# Shaping an antibody interface on the sulfurtransferase TusA

The surface covered by this antibody Fv lay across two helical stretches and their neighbouring loops on TusA, a sulfurtransferase from Burkholderiales. It mixed exposed hydrophobic side chains with lysines and arginines. All structures and binding effects described here came from computation, not from measurement.

Target sequence: MSASDATGGAGELPAHQHEVDATGLNCPLPILRAKKALAQMGSGDVLRVLTTDPNAVRDFQAFSRQTGNALLAQQSDDGRTAHFLRRR

Starting design: VH: EVQLVESGGGLVQPGGSLRLSCAASGFTIDFYRIHWVRQAPGKGLEWVASIIVLLNIPYYADSVKGRFTISADTSKNTAYLQMNSLRAEDTAVYYCAREDYDEDEYKYRGMDYWGQGTLVTVSS VL: DIQMTQSPSSLSASVGDRVTITCRASQDIGNNLAWYQQKPGKAPKLLIYSASYLQSGVPSRFSGSRSGTDFTLTISSLQPEDFATYYCQQVDSYTGKVTFGQGTKVEIK

Structure prediction before any mutation:
Amino acid sequence: MSASDATGGAGELPAHQHEVDATGLNCPLPILRAKKALAQMGSGDVLRVLTTDPNAVRDFQAFSRQTGNALLAQQSDDGRTAHFLRRR
Amino acid sequence: EVQLVESGGGLVQPGGSLRLSCAASGFTIDFYRIHWVRQAPGKGLEWVASIIVLLNIPYYADSVKGRFTISADTSKNTAYLQMNSLRAEDTAVYYCAREDYDEDEYKYRGMDYWGQGTLVTVSS
Amino acid sequence: DIQMTQSPSSLSASVGDRVTITCRASQDIGNNLAWYQQKPGKAPKLLIYSASYLQSGVPSRFSGSRSGTDFTLTISSLQPEDFATYYCQQVDSYTGKVTFGQGTKVEIK
């Protein structure tokens, strides 16, 4: 019903099986690093990507639309954002 | 061998339109930023537009925003510049160029390969 | 927007001379600067990337350096084939906008 369901807080974040640290990297490097990691994962697995680039929120949304890897959540805290992607 | 080849330039009246193509070979454009850079006769280089192809995210110089549209077709390995509402000051040689990324180390790599350019003349 | 002030606009030098060209950014751009050489009728050629790294295939007489927002291209011993116009170029990593300096024409006497 609500379009806001995917924006839950820290206690509602998806479980993840893999993680990539892309902090300190600027567009489009976090996306390239995530893409490399996703290619090595099984379908349905969830990748957590950490970023500090302000553009990363927009970039991962665009990436999800272009590739079909579902963007499950984005949570920002203290200049860092975690992005949760499900391998298609 | 990495190559970029521009085409589609020509003579056009003010207010007209042209579509430039940048055909790439020797690499796939999906993982690069593609730029259009122009040079008016006797003048310096002016950046026009770029696209992060993987994300389909375009950027424009203020002088062309709203009139020009950059796009890419990964199935044809080609970038495009649609130029509308052309003005005399748009007269230039238009280059396309590739910007590489250093995914293992944060470094700006610059525009390492350029096409030969295609001339656009906007004149009555 | 970030402005790049390139100087001088032109210079004349003899073969063997040491030549320096400068660009100043209007704000901190880190090392997000490249240098290009352009000969008449040709596309630009990348010389230096990330302020100080030499592009593959470029002669070692070319070098780049940074001090704060001031960037310098140096040709240690000018050769006849170095007659060209040189441009600096920055990218604003936040906005994605690109700016070239106005260019420096180097003439060989």

Binder residues carry H: for the heavy chain or L: for the light chain, and target residues have no prefix. Numbering is sequential along each chain. Each design was made from, and compared with, the best so far, called the template.

## CDR-H2 and the target helices

The first design, H:L54Q + H:N56D + H:D102F, scored far below the starting template. H:Leu54 had rested against Lys35, while H:Asn56 grazed Gln66 and H:Asp102 grazed Leu29. The variant could not be placed reliably, so its contacts were unknown. Glutamine may have been a poorer partner than leucine for the hydrocarbon stem of Lys35.

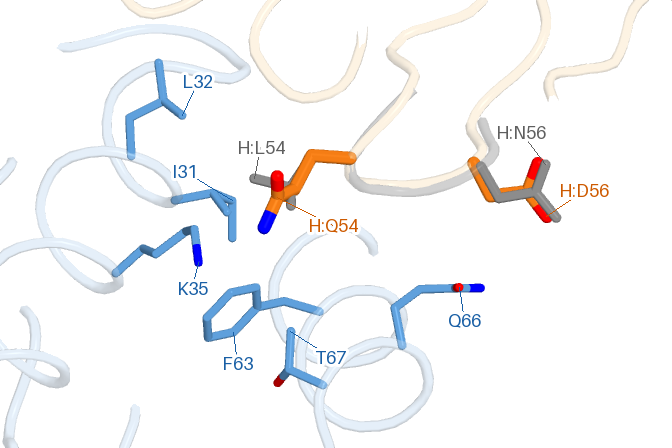
H:L54Q + H:N56D overlaid on the template pose near Lys35, Phe63 and Gln66, with old side chains gray, new ones orange and target residues blue. The close-ups each come from a single predicted structure, whose polar contacts are dashed; only those that persist from model to model count as bonds in the text.

With H:L55M + H:Y101I, predicted affinity fell sharply. H:Leu55 had nestled against Ile31, Asp59 and Phe63, and H:Tyr101 had covered Pro28, Leu29 and Leu32. No dependable pose emerged. Both replacements were hydrophobic, which suggested that shape also mattered in at least one position.

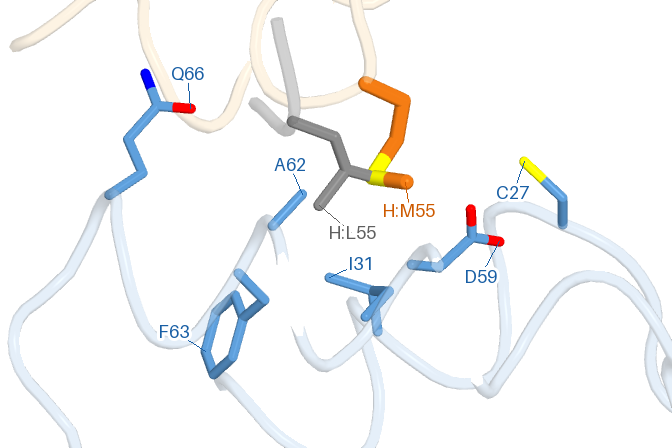
H:L55M beside Ile31, Asp59, Ala62 and Phe63.

Predicted binding was improved by H:F31P + H:Y59F + H:D104E, which became the template. H:Asp104 had lacked a steady partner, whereas glutamate, one methylene longer, formed a salt bridge with Lys36. H:Pro31 gave up the phenylalanine's packing on Lys35 and only brushed Leu32. H:Phe59, lacking the hydroxyl, lost the hydrogen bond to Arg58. The new charge pair plausibly outweighed these losses, although its effect was not isolated.

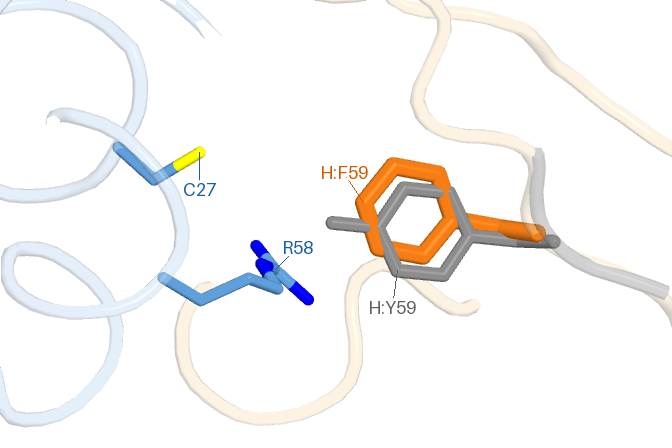
H:Y59F near Cys27 and Arg58.

H:I52V + H:L55I + H:D102M was predicted to destabilize the complex greatly. Yet H:Val52 still lay against Pro28, H:Ile55 kept the leucine's partners Ile31, Asp59, Ala62 and Phe63, and H:Met102 added packing on Leu32. The contacts did not explain the loss. Isoleucine branches closer to the backbone than leucine and may have fitted the same neighbours less comfortably.

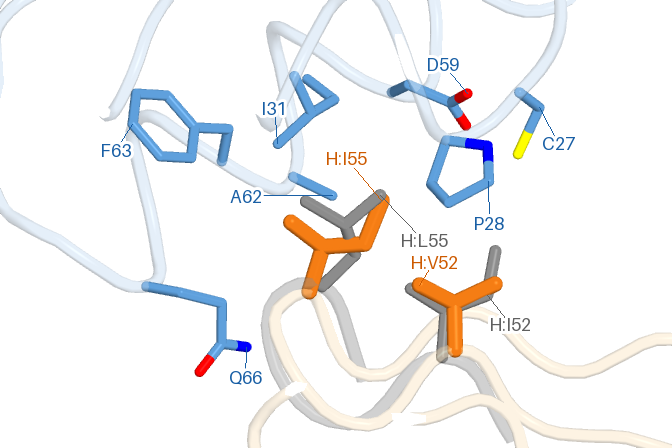
H:I52V + H:L55I with Pro28, Ile31, Asp59 and Phe63.

Predicted affinity decreased with H:L54I + H:E103D. H:Ile54 kept Lys35 but exchanged Phe63 for Ile31. H:Glu103 had lightly touched Leu32, Arg33 and Lys36, whereas the shorter aspartate made a backbone hydrogen bond to Arg33. Elsewhere, H:Asn56 settled against Gln66 and L:Ser93 lost its packing on Asn26. The contacts surrendered may have been worth more than those gained.

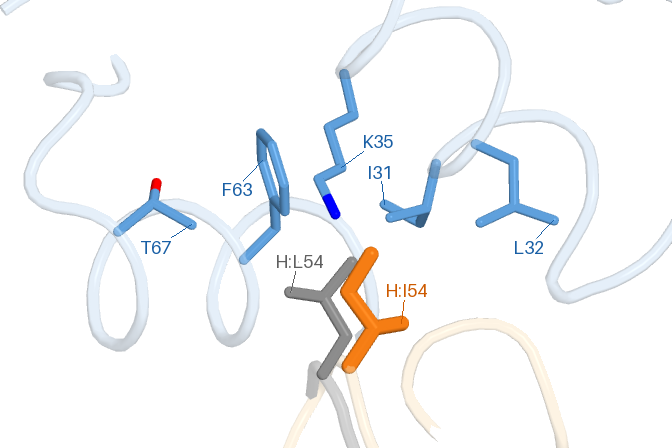
H:L54I among Ile31, Lys35 and Phe63.

## CDR-L3 and the heavy-chain loops

The design carrying H:R33H + H:Y106N + L:Y94R scored far below the template. H:Tyr106 had lain against Leu25 and Arg33, hydrogen bonding to the latter, and H:Arg33 had skimmed Cys27 and Pro28. L:Tyr94 had covered Pro54 and made a backbone hydrogen bond to Asn55. The new pose was uncertain, but removing two aromatic rings could have cost packing, and arginine might have suited the nonpolar Pro54 poorly.

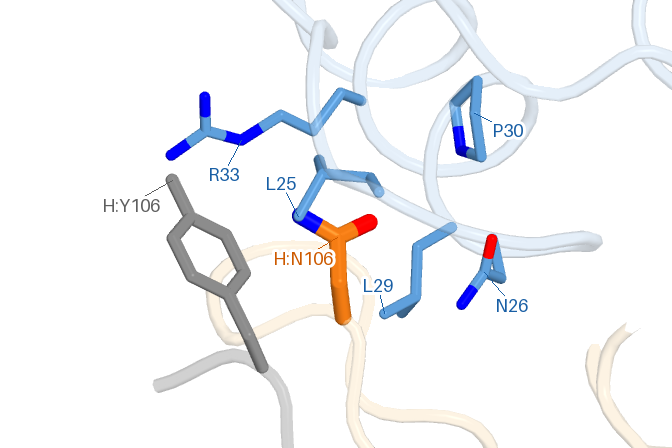
H:Y106N superimposed on the template pose near Leu25, Leu29 and Arg33.

For H:L55Y + H:Y101W + H:E104I, predicted binding was strongly reduced, and no trustworthy complex was obtained. Isoleucine could not preserve the salt bridge from H:Glu104 to Lys36. The larger rings may also have crowded the sites where H:Leu55 had met Ile31 and Phe63 and where H:Tyr101 had met Pro28 and Leu32.

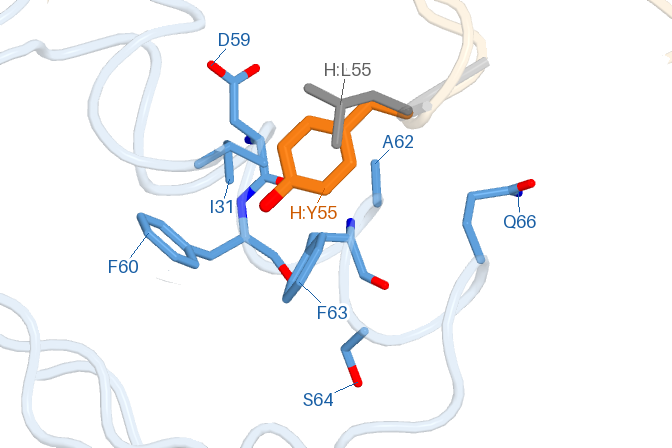
H:L55Y laid onto the template pose beside Ile31, Asp59, Ala62 and Phe63.

Predicted affinity fell steeply with H:L54S + L:S93T + L:Y94F, and the binder's placement was unresolved. Serine was probably too small to replace H:Leu54 against Lys35 and Phe63. The light-chain substitutions were chemically milder, but they could have disturbed the hydrogen bond from L:Ser93 to Asn26 or the backbone bonds that both positions had made with Asn55.

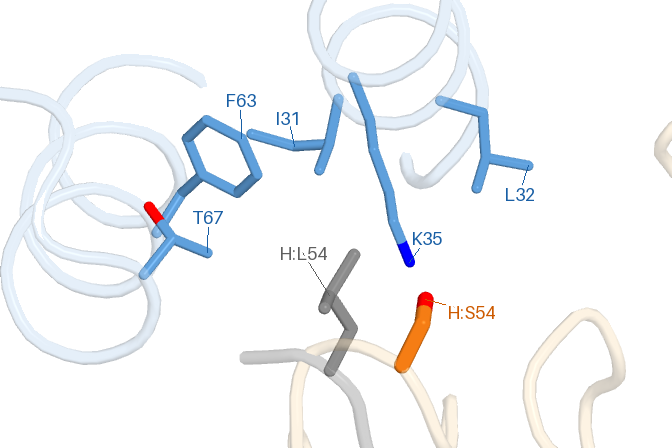
H:L54S near Ile31, Lys35 and Phe63.

H:Y106G + L:S93Y + L:G96Q was predicted to stabilize the complex and became the template. L:Tyr93 lost the serine's hydrogen bond to Asn26 but still packed there and kept the backbone bond to Asn55. L:Gln96 reached Cys27, where glycine had made no lasting contact. H:Gly106 gave up the tyrosine's hold on Leu25 and Arg33 and merely brushed Leu29. Meanwhile, H:Glu103 gained packing on Leu32 and a backbone hydrogen bond to Arg33, and H:Phe59 closed against Arg58. Glycine may have let CDR-H3 settle differently, though the light-chain changes could equally have contributed.

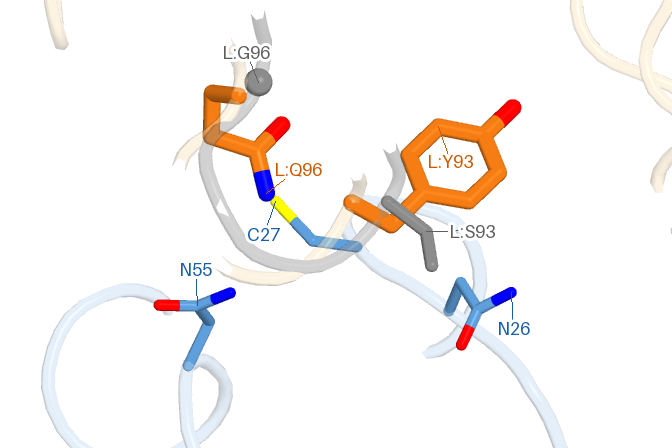
L:S93Y + L:G96Q with Asn26, Cys27 and Asn55.

## Charged and nonpolar surfaces around the site

H:L54D + H:N56L + H:G106R greatly reduced predicted binding and gave no reliable pose. H:Asn56 and H:Gly106 had made only glancing contacts, with Gln66 and Leu29 respectively, while H:Leu54 had leaned on Lys35. Aspartate might seem a natural partner for that lysine, but the result was consistent with this position needing nonpolar bulk more than an opposite charge.

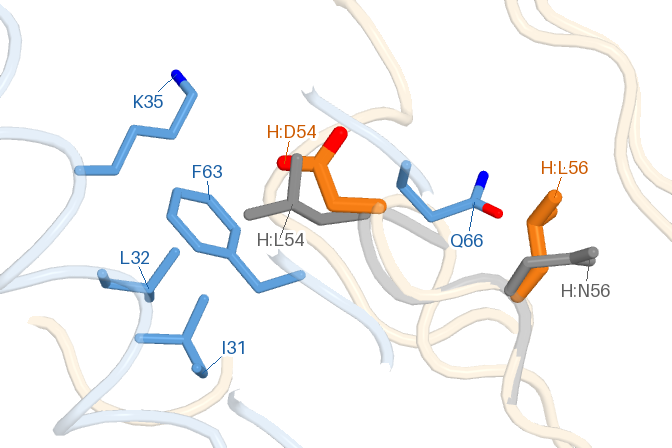
H:L54D + H:N56L overlaid on the template pose near Lys35, Phe63 and Gln66.

A large decrease in predicted affinity followed H:I57E + H:E103M. H:Ile57 had packed against Arg58 and Ala62, and H:Glu103 had engaged Leu32 and, through a backbone bond, Arg33. Without a credible new pose, the cause remained open. A carboxylate may have been costly to bury beside Ala62, and methionine removed a negative charge near the target's basic residues.

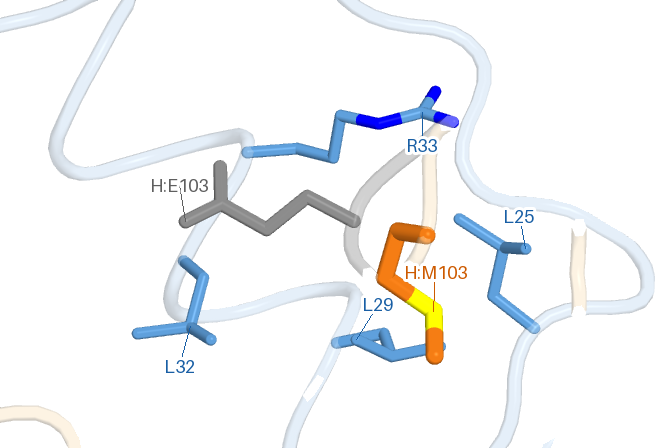
H:E103M placed on the template pose beside Leu29, Leu32 and Arg33.

Predicted affinity rose with H:K107L + L:Y94I, and both substitutions entered the template. L:Ile94 preserved the packing on Pro54 and the backbone bond to Asn55, so neither required an aromatic ring. H:Leu107 lightly touched Leu29, where lysine had found no steady partner. Nearby, H:Tyr108 gained packing on Leu29 and a hydrogen bond to the Cys27 backbone, while H:Glu103 formed a salt bridge with Lys36. Removing a positive charge may have helped CDR-H3 approach this basic surface.

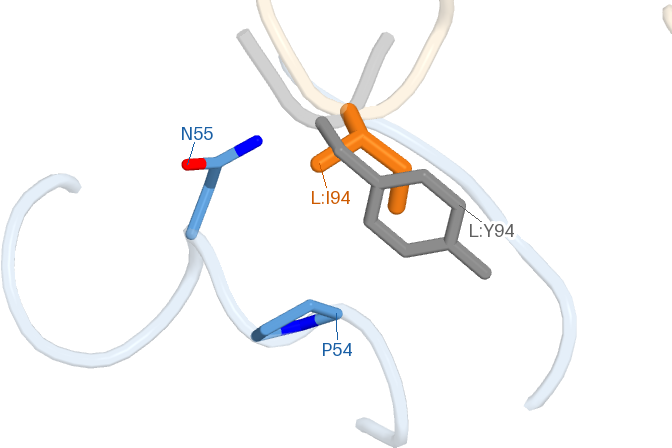
L:Y94I against Pro54 and Asn55.

## The heavy chain over Leu32, Lys35 and Phe63

H:L54V + H:L55K + H:D102W scored far below the template, with no convincing placement. The two leucines had shared Phe63, whereas H:Asp102 had only grazed Leu29. Valine shortened one leucine, and lysine put a charge where the other had met mostly hydrophobic partners. Any attraction to Asp59 was apparently insufficient, and the bulky tryptophan may have added its own cost.

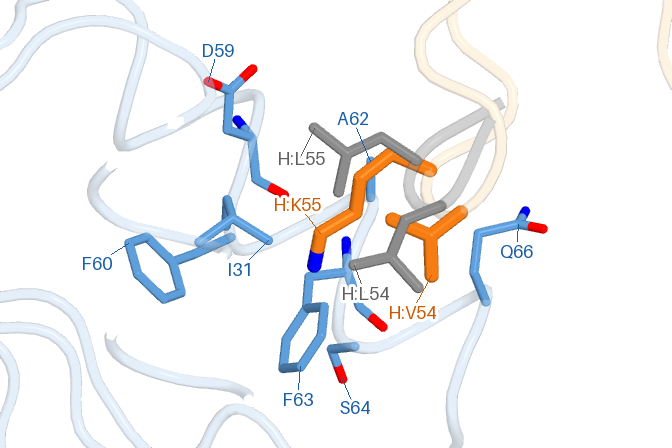
H:L54V + H:L55K superimposed on the template pose near Ile31, Asp59 and Phe63.

Predicted binding was reduced by H:P31T + H:Y101H + H:G106K. H:Thr31 gained packing on Leu32 and Lys35, H:Leu54 picked up Ile31, and H:Lys106 remained peripheral. However, H:His101 retained only Leu32 from the tyrosine's patch of Pro28, Leu29 and Leu32, and H:Ile52 also lost Pro28. Uncovering this patch with a smaller, more polar ring was a plausible cause.

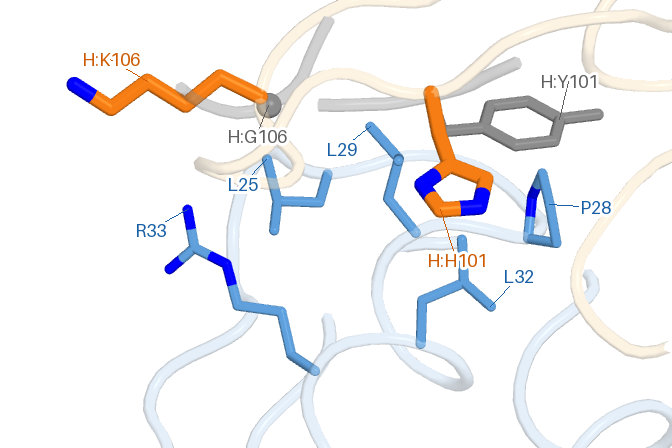
H:Y101H + H:G106K with Leu25, Pro28, Leu29 and Leu32.

With H:L54H + H:D102V, predicted affinity decreased markedly, and the pose could not be established. Histidine may have matched Lys35 and Phe63 less well than leucine had. H:Asp102 had scarcely met Leu29, but valine there could have altered the loop's conformation.

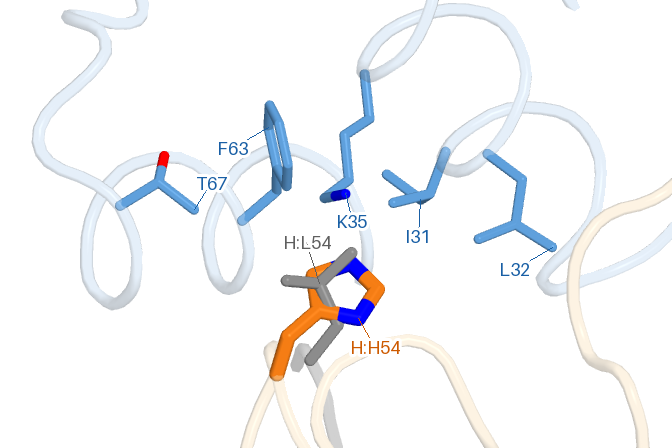
H:L54H laid onto the template pose beside Ile31, Lys35 and Phe63.

## The interface as a whole

The best design scored far above the start and carried H:F31P + H:Y59F + H:D104E + H:Y106G + H:K107L + L:S93Y + L:Y94I + L:G96Q. Its interface was predicted with confidence.

Final design: VH: EVQLVESGGGLVQPGGSLRLSCAASGFTIDPYRIHWVRQAPGKGLEWVASIIVLLNIPFYADSVKGRFTISADTSKNTAYLQMNSLRAEDTAVYYCAREDYDEEEGLYRGMDYWGQGTLVTVSS VL: DIQMTQSPSSLSASVGDRVTITCRASQDIGNNLAWYQQKPGKAPKLLIYSASYLQSGVPSRFSGSRSGTDFTLTISSLQPEDFATYYCQQVDYITQKVTFGQGTKVEIK

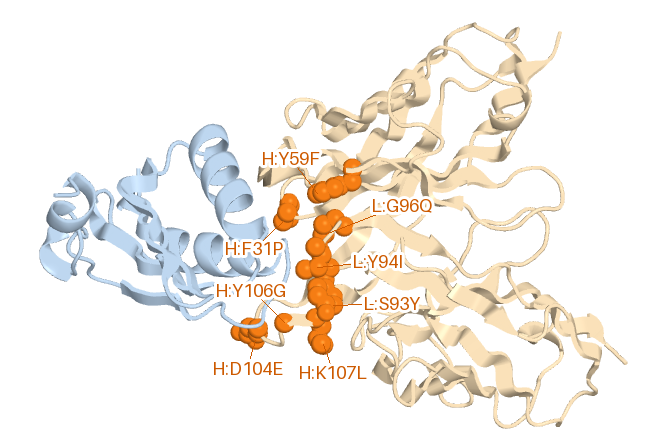
The final complex, with the target pale blue, the binder pale orange and side chains that differ from the start shown as orange spheres.

The predictions favored a hydrophobic centre: H:Leu54 on Lys35 and Phe63, H:Leu55 among Ile31, Asp59, Ala62 and Phe63, and H:Tyr101 across Pro28, Leu29 and Leu32. H:Ile52 added cover on Pro28, as H:Ile57 and H:Phe59 did on Arg58. Around this centre, they favored glutamates at H:103 and H:104, long enough to reach Lys36, and glycine and leucine at H:106 and H:107, with H:Tyr108 against Cys27 and Leu29. On the light chain, the preferred arrangement placed L:Tyr93 on Asn26, nonpolar L:Ile94 on Pro54 and L:Gln96 on Cys27.

The predictions disfavored every design that replaced H:Leu54, H:Leu55, H:Tyr101 or H:Glu103, even conservatively, and every design with a hydrophobic residue in place of H:Asp102. Because substitutions always came in groups, these patterns identified changes to avoid without establishing the cost of any one alone.